Researcher: The target is a GYD family protein from Azospirillum: MATFIMLTRLIQGTKAPPKSTDKIRQQLAEQIGQNCPDVEWRSSFAVLGPYDFLDIFTAPGIDAAMRVATTVRASGYAHTEIWGASELHPIDAAVRTSDPLAE

The starting antibody Fv, numbered sequentially along each chain, is: VH: QVQLVQSGAEVKKPGASVKVSCKASGYNLKYYSTHWVRQAPGQGLEWMGWIFLFTGKTNYAQKVQGRVTMTADTSTSTAYMDLRSLRSDDTAVYYCARRPANTGMDVWGQGTTVTVSS VL: DIVMTQTPLSLSVTPGQPASISCKSSQSLLYFEDIYDLYWYLQKPGQPPQLLIYEASNRFSGVPDRFSGSGSGTDFTLKISRVEAEDVGIYYCMQDHQSPYTFGQGTKVEIK

Predicted structure:
């Protein structure tokens, strides 16, 4: 299982409708669950900056993560980016690490 | 054959609790929200809440907030609705229903009659 | 809470004649662009509810084409072009635009 970070920005529709952010998020989560059953959802955050939400999920590989991206794009409600991620280990320990990106 | 089968009728006294079960077959309970809707005798439908295991979230109607707990067990494919501190106006038929994305509640259980008598 | 108001509350129809049920919401049910968070359910005597219409105008799988939904904003209509004996029951509109999800009072349809 690999870790992925998903950044989501909600798209305003062509009509200026009242929006329910909670409804849109729940709808997207249901679509992801139904289309991507091999994915495990880990955490979700509302974030500051150019995106609205940051989600962390695990998946067997990049093809499964791409299905998540495709599901979100097909909704027409949101723009998304998905990043592959690897956990960093603390550097301050005098311990050999296998992560080449550690300091 | 998507199907929801609920537990049998219950008679309770005021102040007690009831736990209604809803066994799902023909689909994976984790990936569809499960809703609970009740109907008092001779009355309309009242939505109580939902549970969605994929995200681990629940949503409860304000009227029952604090008295209801919705859970589910994927190993037995069973959803539960636990309603505490029962009152006579909780007398109703309780339905579970599955909701797929974008279609509404497409499959309903047969209903469980809960009678709260003083 | 979004209040859903149905009219009429009772409807007696000669077989083969049309029926029309109105549902008004206390606020717009617009979800996105032309998609509305409005659903129609039928509860036949002694049965759980069954889905007829989703997103205001889409017939659910297996629902006869004599059922049609329409409307926008706050005003929605369910029409039955020719009422049959099997259409007897109570019709509910419902919104999932915001929590708590709410139903209309129901419209009882009978054959006279």
């Amino acid at each position: 299982m690999a870790t992925f970070i998903m950044l989501t920005r909600l798209i305003q529709g062509t009509k200026a409708p009242p929006k329910s952010t909670d409804k849109i998020r729940q709808q997207l989560a249901e679509q992801i669950g139904q289309n991507c059953p091999d994915v495990e959802w880990r955490s979700s955050f509302a974030v500051l900056g150019p995106y609205d939400f940051l989600d962390i999920f695990t998946a067997p590989g990049i093809d499964a993560a791409m299905r998540v991206a495709t599901t979100v794009r097909a909704s027409g409600y949101a723009h998304t980016e998905i990043w592959g991620a690897s956990e960093l280990h603390p550097i301050d320990a005098a311990v050999r690490t296998s992560d080449p990106l550690a300091e | 054959q998507v199907q929801l089968v609920q537990s049998g009728a219950e008679v309770k006294k005021p102040g007690a609790s009831v736990k209604v079960s809803c066994k799902a077959s023909g689909y994976n309970l984790k990936y569809y929200s499960t809703h609970w809707v009740r109907q008092a005798p001779g009355q309309g439908l009242e939505w109580m809440g939902w549970i969605f295991l994929f995200t681990g979230k629940t949503n409860y109607a304000q009227k029952v907030q604090g008295r209801v707990t919705m859970t589910a067990d994927t190993s037995t494919s069973t959803a539960y609705m636990d309603l505490r501190s029962l009152r006579s106006d909780d007398t109703a038929v309780y339905y579970c229903a599955r909701r797929p994305a974008n279609t509404g509640m497409d499959v309903w259980g047969q209903g469980t009659t809960v009678t709260v008598s003083s | 809470d979004i209040v859903m108001t149905q009219t009429p509350l009772s409807l007696s129809v000669t077989p083969g004649q049309p029926a029309s049920i109105s549902c008004k919401s206390s606020q717009s049910l617009l979800y996105f662009e032309d998609i509305y968070d409005l659903y129609w359910y039928l509860q036949k005597p002694g049965q759980p509810p069954q889905l007829l219409i989703y997103e205001a105008s889409n017939r659910f799988s297996g629902v006869p084409d004599r059922f049609s939904g329409s409307g926008s904003g706050t005003d929605f209509t369910l029409k039955i072009s020719r009422v049959e004996a099997e259409d007897v029951g109570i019709y509910y509109c419902m919104q999932d635009h915001q929590s708590p999800y709410t139903f209309g009072q129901g419209t009882k349809v009978e054959i006279k």

Modeller: All structures and binding effects here are predictions; none is measured.

Researcher: Any binding penalty from VH N102G?

Modeller: None is predicted, and no bonus either. Glycine gives up the asparagine's hydrogen bond to target Q27, and VH R99 loses its salt bridge to target E30. Neither seems essential here. The starting design remains the incumbent, our best so far.

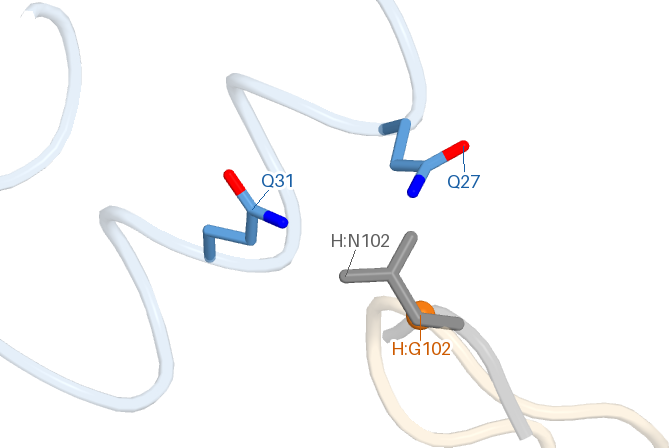
VH N102G beside target Q27 and Q31, with the old side chain gray, the new one orange and target residues blue. These views use one predicted model apiece and draw its polar contacts as dashes; some don't hold up in repeat predictions, and the text doesn't count them.

Researcher: Does VL D96I make the association less stable?

Modeller: No, predicted stability is about the same, so the incumbent stays. Isoleucine loses the salt bridge to target K23 but keeps the backbone hydrogen bond to it, suggesting that this charge is dispensable.

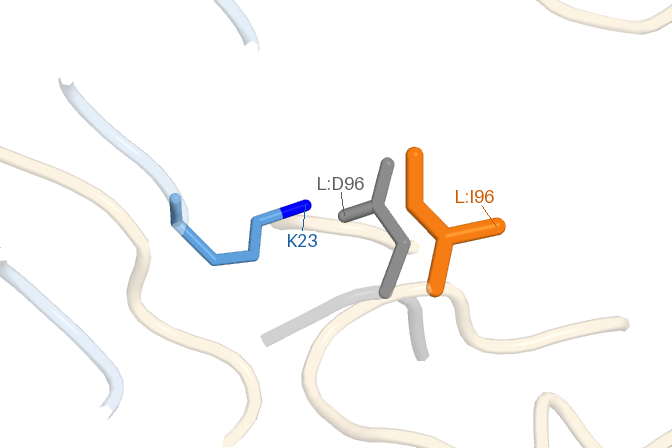
VL D96I beside target K23.

Researcher: Should I expect VL Y31F to leave binding intact, or change it?

Modeller: Expect a large change for the better; this design becomes the incumbent. Both rings sit against target K23, I24, Q27 and Y77. With the hydroxyl gone, VL F32 also reaches target I11, and VL E33 hydrogen-bonds to the side chain and backbone of target T14. The less polar ring may let CDR-L1 settle more snugly.

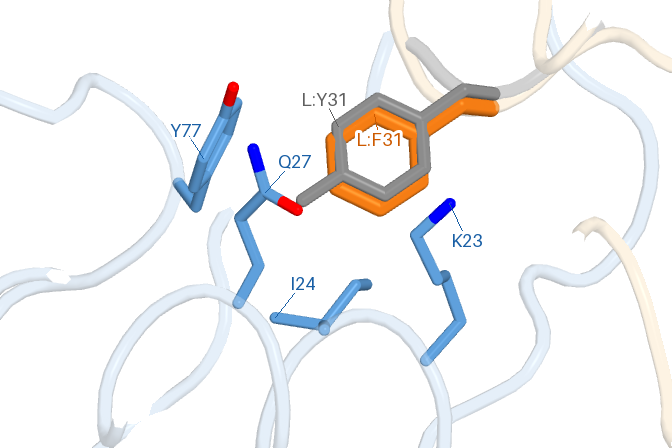
VL Y31F among target K23, I24, Q27 and Y77.

Researcher: Is the interaction likely to be reinforced by VH S33R/A101V with VL F32I?

Modeller: No, its predicted strength is much the same, and the incumbent stays. The binder shifts position. VH R33 trades serine's hydrogen bond to target E30 for a salt bridge to target D22, and VH V101 lies against target K23, Q26, Q27 and E30. Meanwhile, VL I32 loses the phenylalanine's hold on the target loops. Gains and losses may cancel.

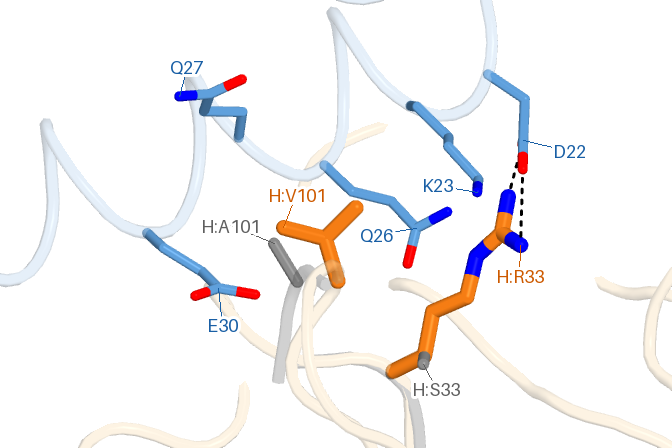
VH S33R/A101V near target D22, K23, Q26, Q27 and E30, with the old binder overlaid on the new pose.

Researcher: Is the VH P100D design worse at binding than the incumbent?

Modeller: No, it's predicted to be better, and it takes over. Proline only grazes target E30 and Q34, whereas aspartate hydrogen-bonds to that glutamine, whose amide suits a carboxylate partner. Elsewhere in CDR-H3, VH R99 and the VH A101 backbone gain hydrogen bonds to target Q27, while VH N102 loses its own to target Q27 and Q31. This rearrangement may contribute too.

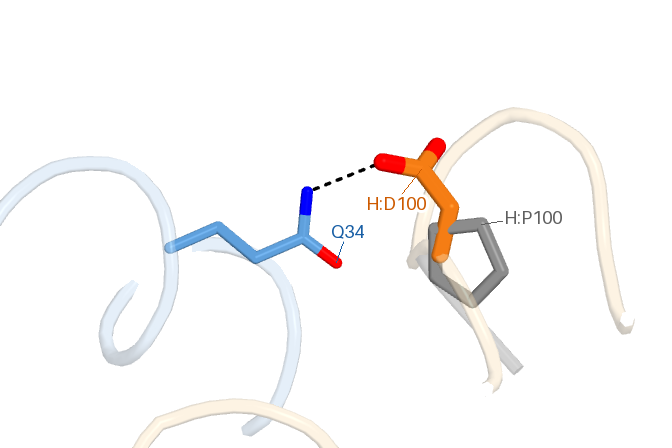
VH P100D beside target Q34.

Researcher: Any binding penalty from VL H97L?

Modeller: No penalty is predicted, nor any bonus, so it isn't kept. This CDR-L3 histidine merely brushes target S20 and K23, and leucine brushes only the lysine.

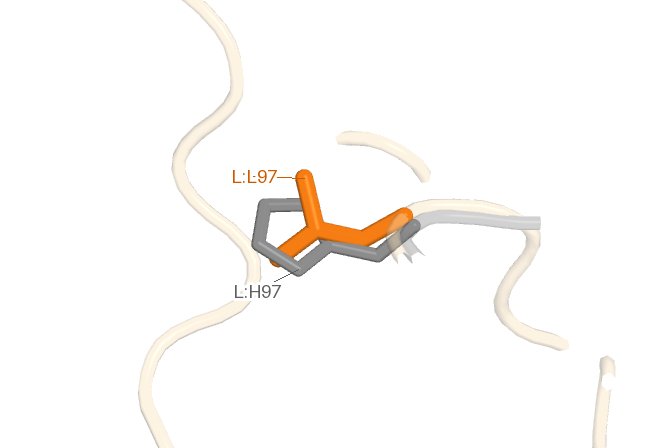
VL H97L, with no target residue close enough to draw.

Researcher: Does VH T58I make the association less stable?

Modeller: No, computed stability is about the same, and the incumbent stays. Neither side chain at this CDR-H2 position makes lasting contact with the target.

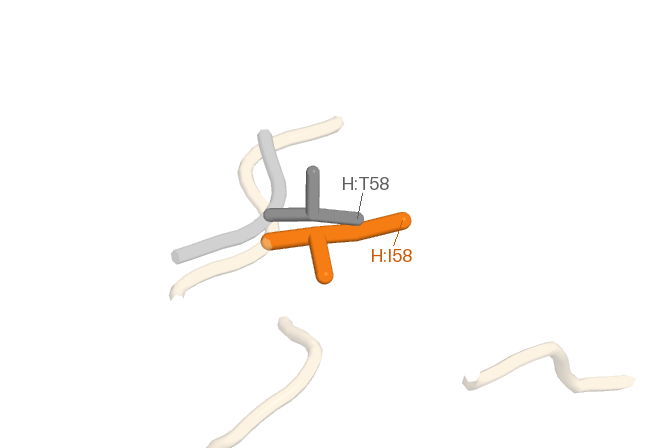
VH T58I, with no target residue within drawing range.

Researcher: Should I expect VH F52L to leave binding intact, or change it?

Modeller: Expect a change for the worse, so phenylalanine stays. Its ring rests on A29 and E30 of the target helix, while leucine hardly reaches the glutamate. Being hydrophobic is apparently not enough without the ring's broad, flat face.

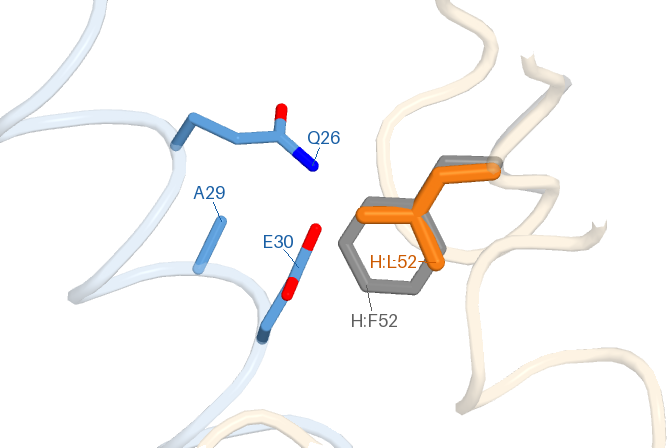
VH F52L near target Q26, A29 and E30.

Researcher: Is the interaction likely to be reinforced by VH F52S/F54W with VL L30F?

Modeller: No, it's predicted to be badly undermined, and the incumbent stays. VH S52 loses the contacts with target A29 and E30. VH W54 gains target A29 but loses target W41, and VL F30 picks up target A16. The salt bridge from VH K30 to target E40 also goes. This design alone cannot apportion the damage.

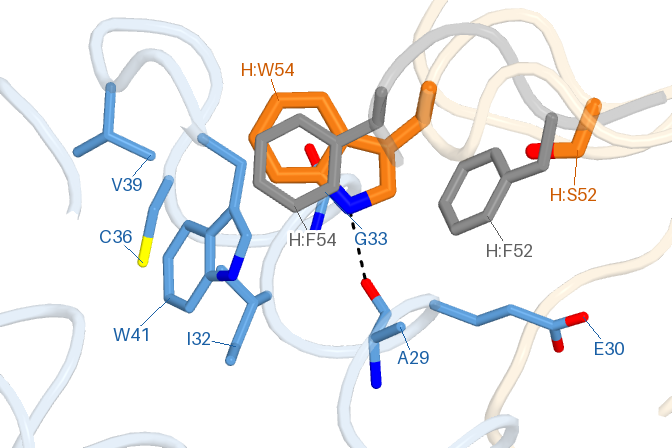
VH F52S/F54W near target A29, E30, I32, G33, V39 and W41.

Researcher: Is the VL D96W design worse at binding than the incumbent?

Modeller: No, they're predicted to be comparable, so aspartate stays. Tryptophan keeps the backbone hydrogen bond to target K23 and replaces the salt bridge with packing against target K23 and Q26. As with isoleucine, the side chain seems to matter little.

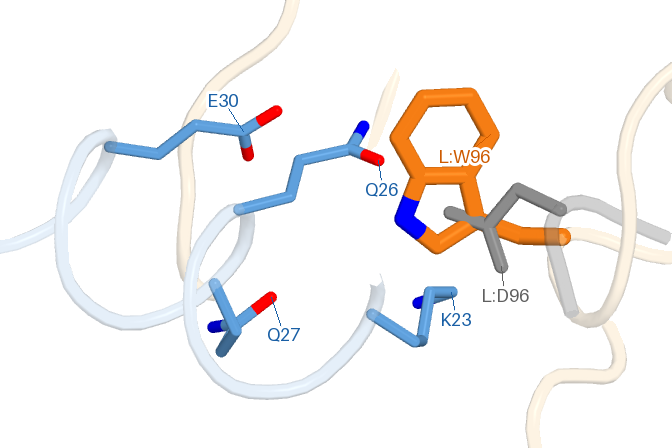
VL D96W near target K23, Q26, Q27 and E30.

Researcher: Any binding penalty from VH F52S alone?

Modeller: Yes, a predicted penalty, so it isn't kept. Serine is probably too small to replace the ring against target A29 and E30. The loss is smaller than with VH F54W and VL L30F included, suggesting that one or both added to it there.

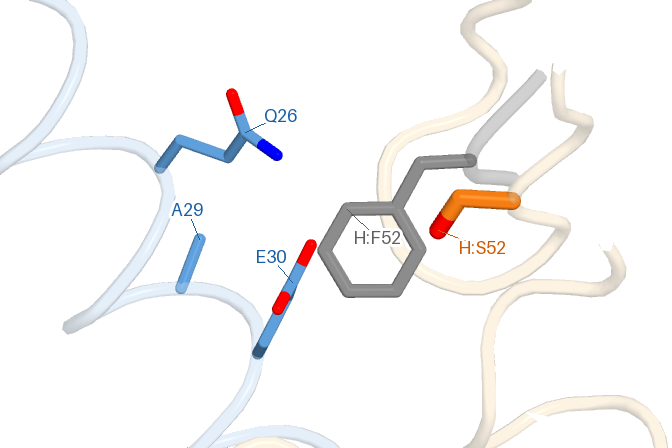
VH F52S near target Q26, A29 and E30.

Researcher: Does VH T58I/R99P with VL H97L make the association less stable?

Modeller: No, the modelled association becomes more stable, and all three substitutions enter the incumbent. VH I58 still has no lasting contact, and VL L97 only brushes target K23. VH P99 gives up arginine's salt bridge to target E30 and hydrogen bond to target Q27, but also removes a positive charge near target K23. VH Y31 gains a hydrogen bond to the target V39 backbone, and VH A101 now packs against target Q34.

Less repulsion or a stiffer CDR-H3 could explain this, since the other two substitutions change little individually. However, VH R99P has no design of its own, so the credit belongs to the combination.

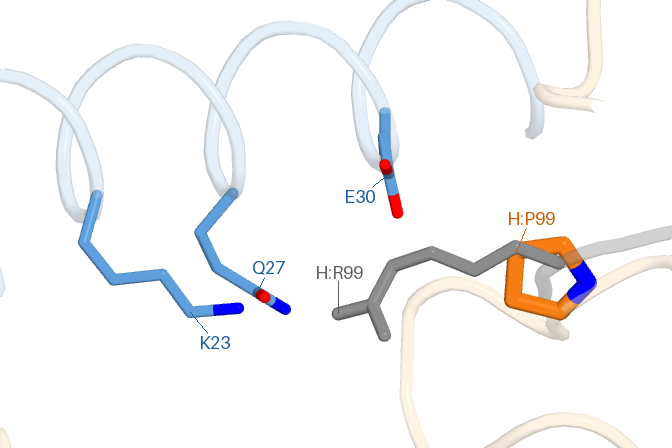
VH R99P near target K23, Q27 and E30.

Researcher: Should I expect the reversal VH D100P to leave binding intact, or change it?

Modeller: Expect a large change for the worse; aspartate stays. Its hydrogen bond to target Q34 disappears, and VH A101 loses both its packing there and its backbone hydrogen bond to target Q27. Aspartate probably helps position its neighbour as well as binding directly.

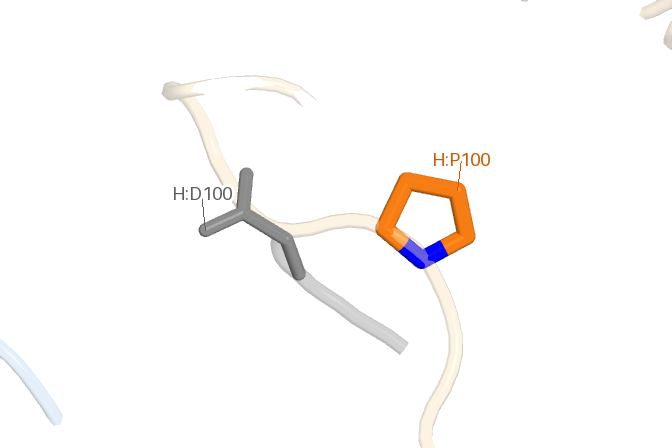
VH D100P, with the old binder overlaid on the new pose and no target residue close enough to draw.

Researcher: Is the interaction likely to be reinforced by VH F52N?

Modeller: No, it's predicted to be severely undermined, so the incumbent stands. Asparagine loses target A29 and scarcely meets target E30. Like leucine and serine, it seems unable to cover the helix as the ring does.

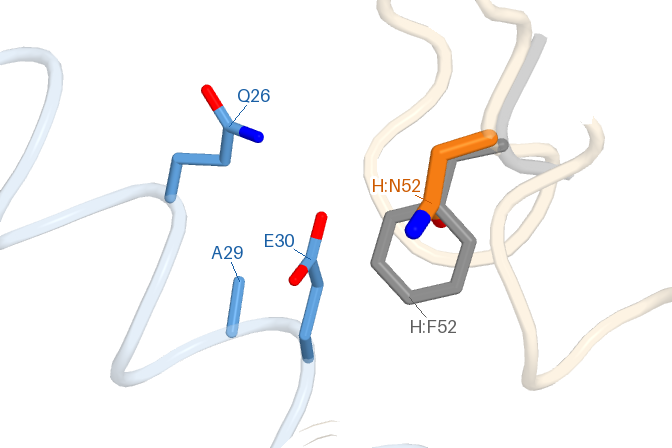
VH F52N near target Q26, A29 and E30.

Researcher: Is the design with VH Y31L/S33V and VL F31W worse at binding than the incumbent?

Modeller: Yes, it's predicted to be far worse, and it is dropped. VH L31 loses tyrosine's hydrogen bonds to the backbone of target P37 and V39, and VH V33 loses serine's to target E30. VL W31 keeps target Y77 and gains target K19, but leaves target K23, I24 and Q27. The whole binder shifts, and no single substitution can be blamed.

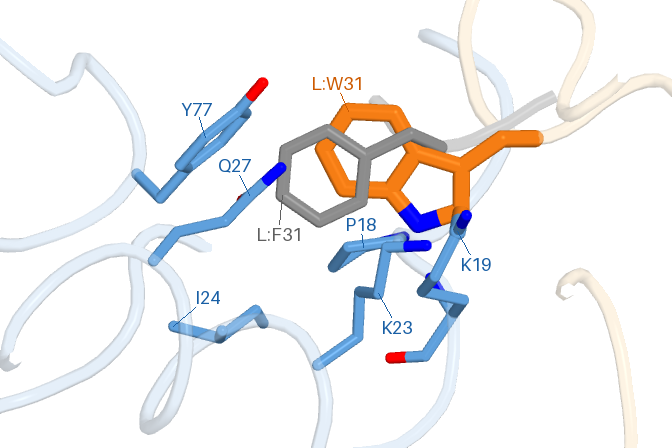
VL F31W near target K19, K23, I24, Q27 and Y77.

Researcher: Any binding penalty from VL L30H?

Modeller: None is expected, and no bonus, so leucine stays. It only skims target A16, and histidine just as lightly skims target K15, A16 and K19. VL D37 regains a salt bridge to target K23 without evident benefit.

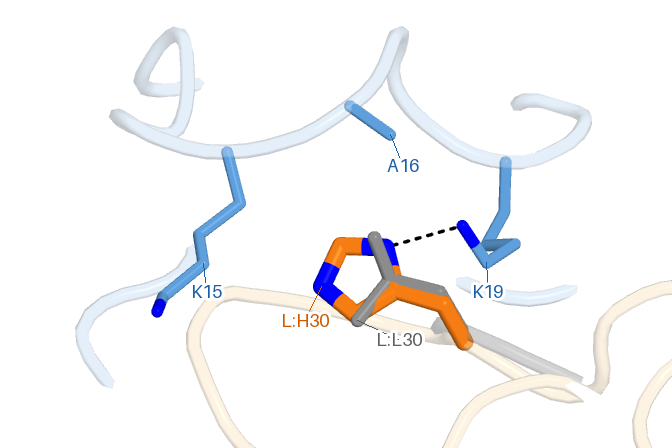
VL L30H near target K15, A16 and K19.

Researcher: Does VH A101L make the association less stable?

Modeller: Yes, it's predicted to be much less stable, so alanine stays. Alanine nestles against target E30, Q31 and Q34 while its backbone hydrogen-bonds to target Q27 and Q34. Leucine keeps only the packing against target Q31 and Q34, and VH D100 loses its hydrogen bond too. The extra bulk probably pushes the loop off the helix.

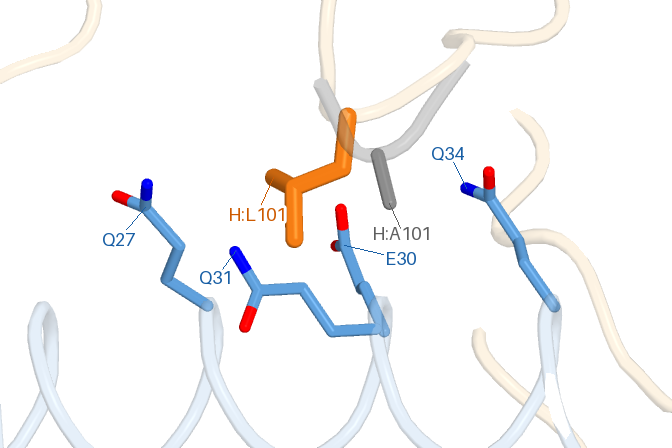
VH A101L beside target Q27, E30, Q31 and Q34.

Researcher: Should I expect VH D100Y with VL S28R/L30M to leave binding intact, or change it?

Modeller: Expect a change for the worse; the incumbent stays. VH Y100 lies against target Q34 without aspartate's hydrogen bond, and VH A101 loses much of its hold on the helix. VL R28 makes no lasting contact, while VL M30 settles against target K15 and A16. The CDR-H3 losses resemble those with VH D100P, though the three substitutions cannot be separated here.

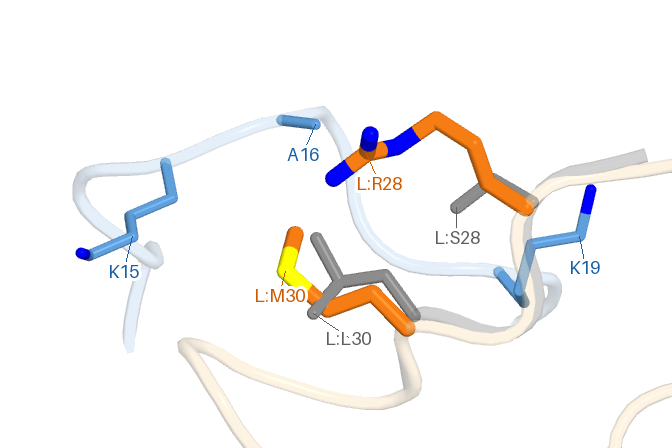
VL S28R/L30M near target K15, A16 and K19.

Researcher: Which design is best overall?

Modeller: The one carrying VH T58I/R99P/P100D and VL Y31F/H97L, predicted to bind far better than the start: VH: QVQLVQSGAEVKKPGASVKVSCKASGYNLKYYSTHWVRQAPGQGLEWMGWIFLFTGKINYAQKVQGRVTMTADTSTSTAYMDLRSLRSDDTAVYYCARPDANTGMDVWGQGTTVTVSS VL: DIVMTQTPLSLSVTPGQPASISCKSSQSLLFFEDIYDLYWYLQKPGQPPQLLIYEASNRFSGVPDRFSGSGSGTDFTLKISRVEAEDVGIYYCMQDLQSPYTFGQGTKVEIK

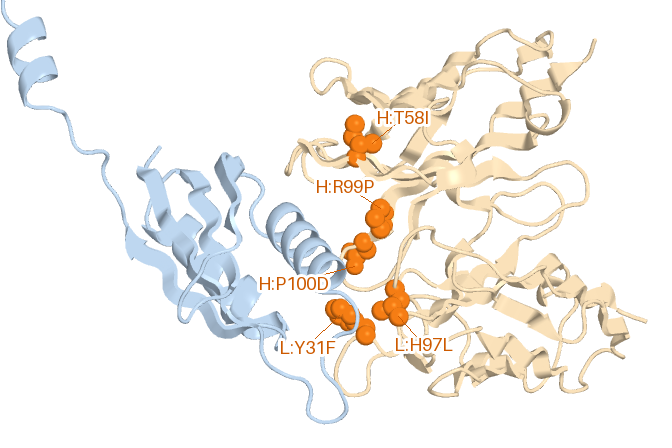
The final complex, with the target pale blue, the binder pale orange and side chains that differ from the start as orange spheres.

Researcher: What does this target want from a binder?

Modeller: The predictions favor aromatic rings and a close-fitting CDR-H3 along the target helix from K23 to Q34. They prefer phenylalanine to tyrosine at VL 31, and phenylalanine to leucine, serine or asparagine at VH 52. In CDR-H3 they favor VH D100 hydrogen-bonding to target Q34, beside a small VH A101 whose backbone can reach the helix. VH P99 is supported as part of a combination.

Around this core, the modelled interface uses VH Y31 and F54 near the helix end, VH S33 at target E30, VH K30 at target E40, and VL F32, E33 and D34 on the target loops, though their individual contributions are unresolved. VH 58 and 102 and VL 30, 96 and 97 tolerate the single substitutions seen here, and salt bridges to target K23 seem to add little. The predictions argue against removing the VH 52 ring, replacing VH D100, or putting something as bulky as leucine at VH 101.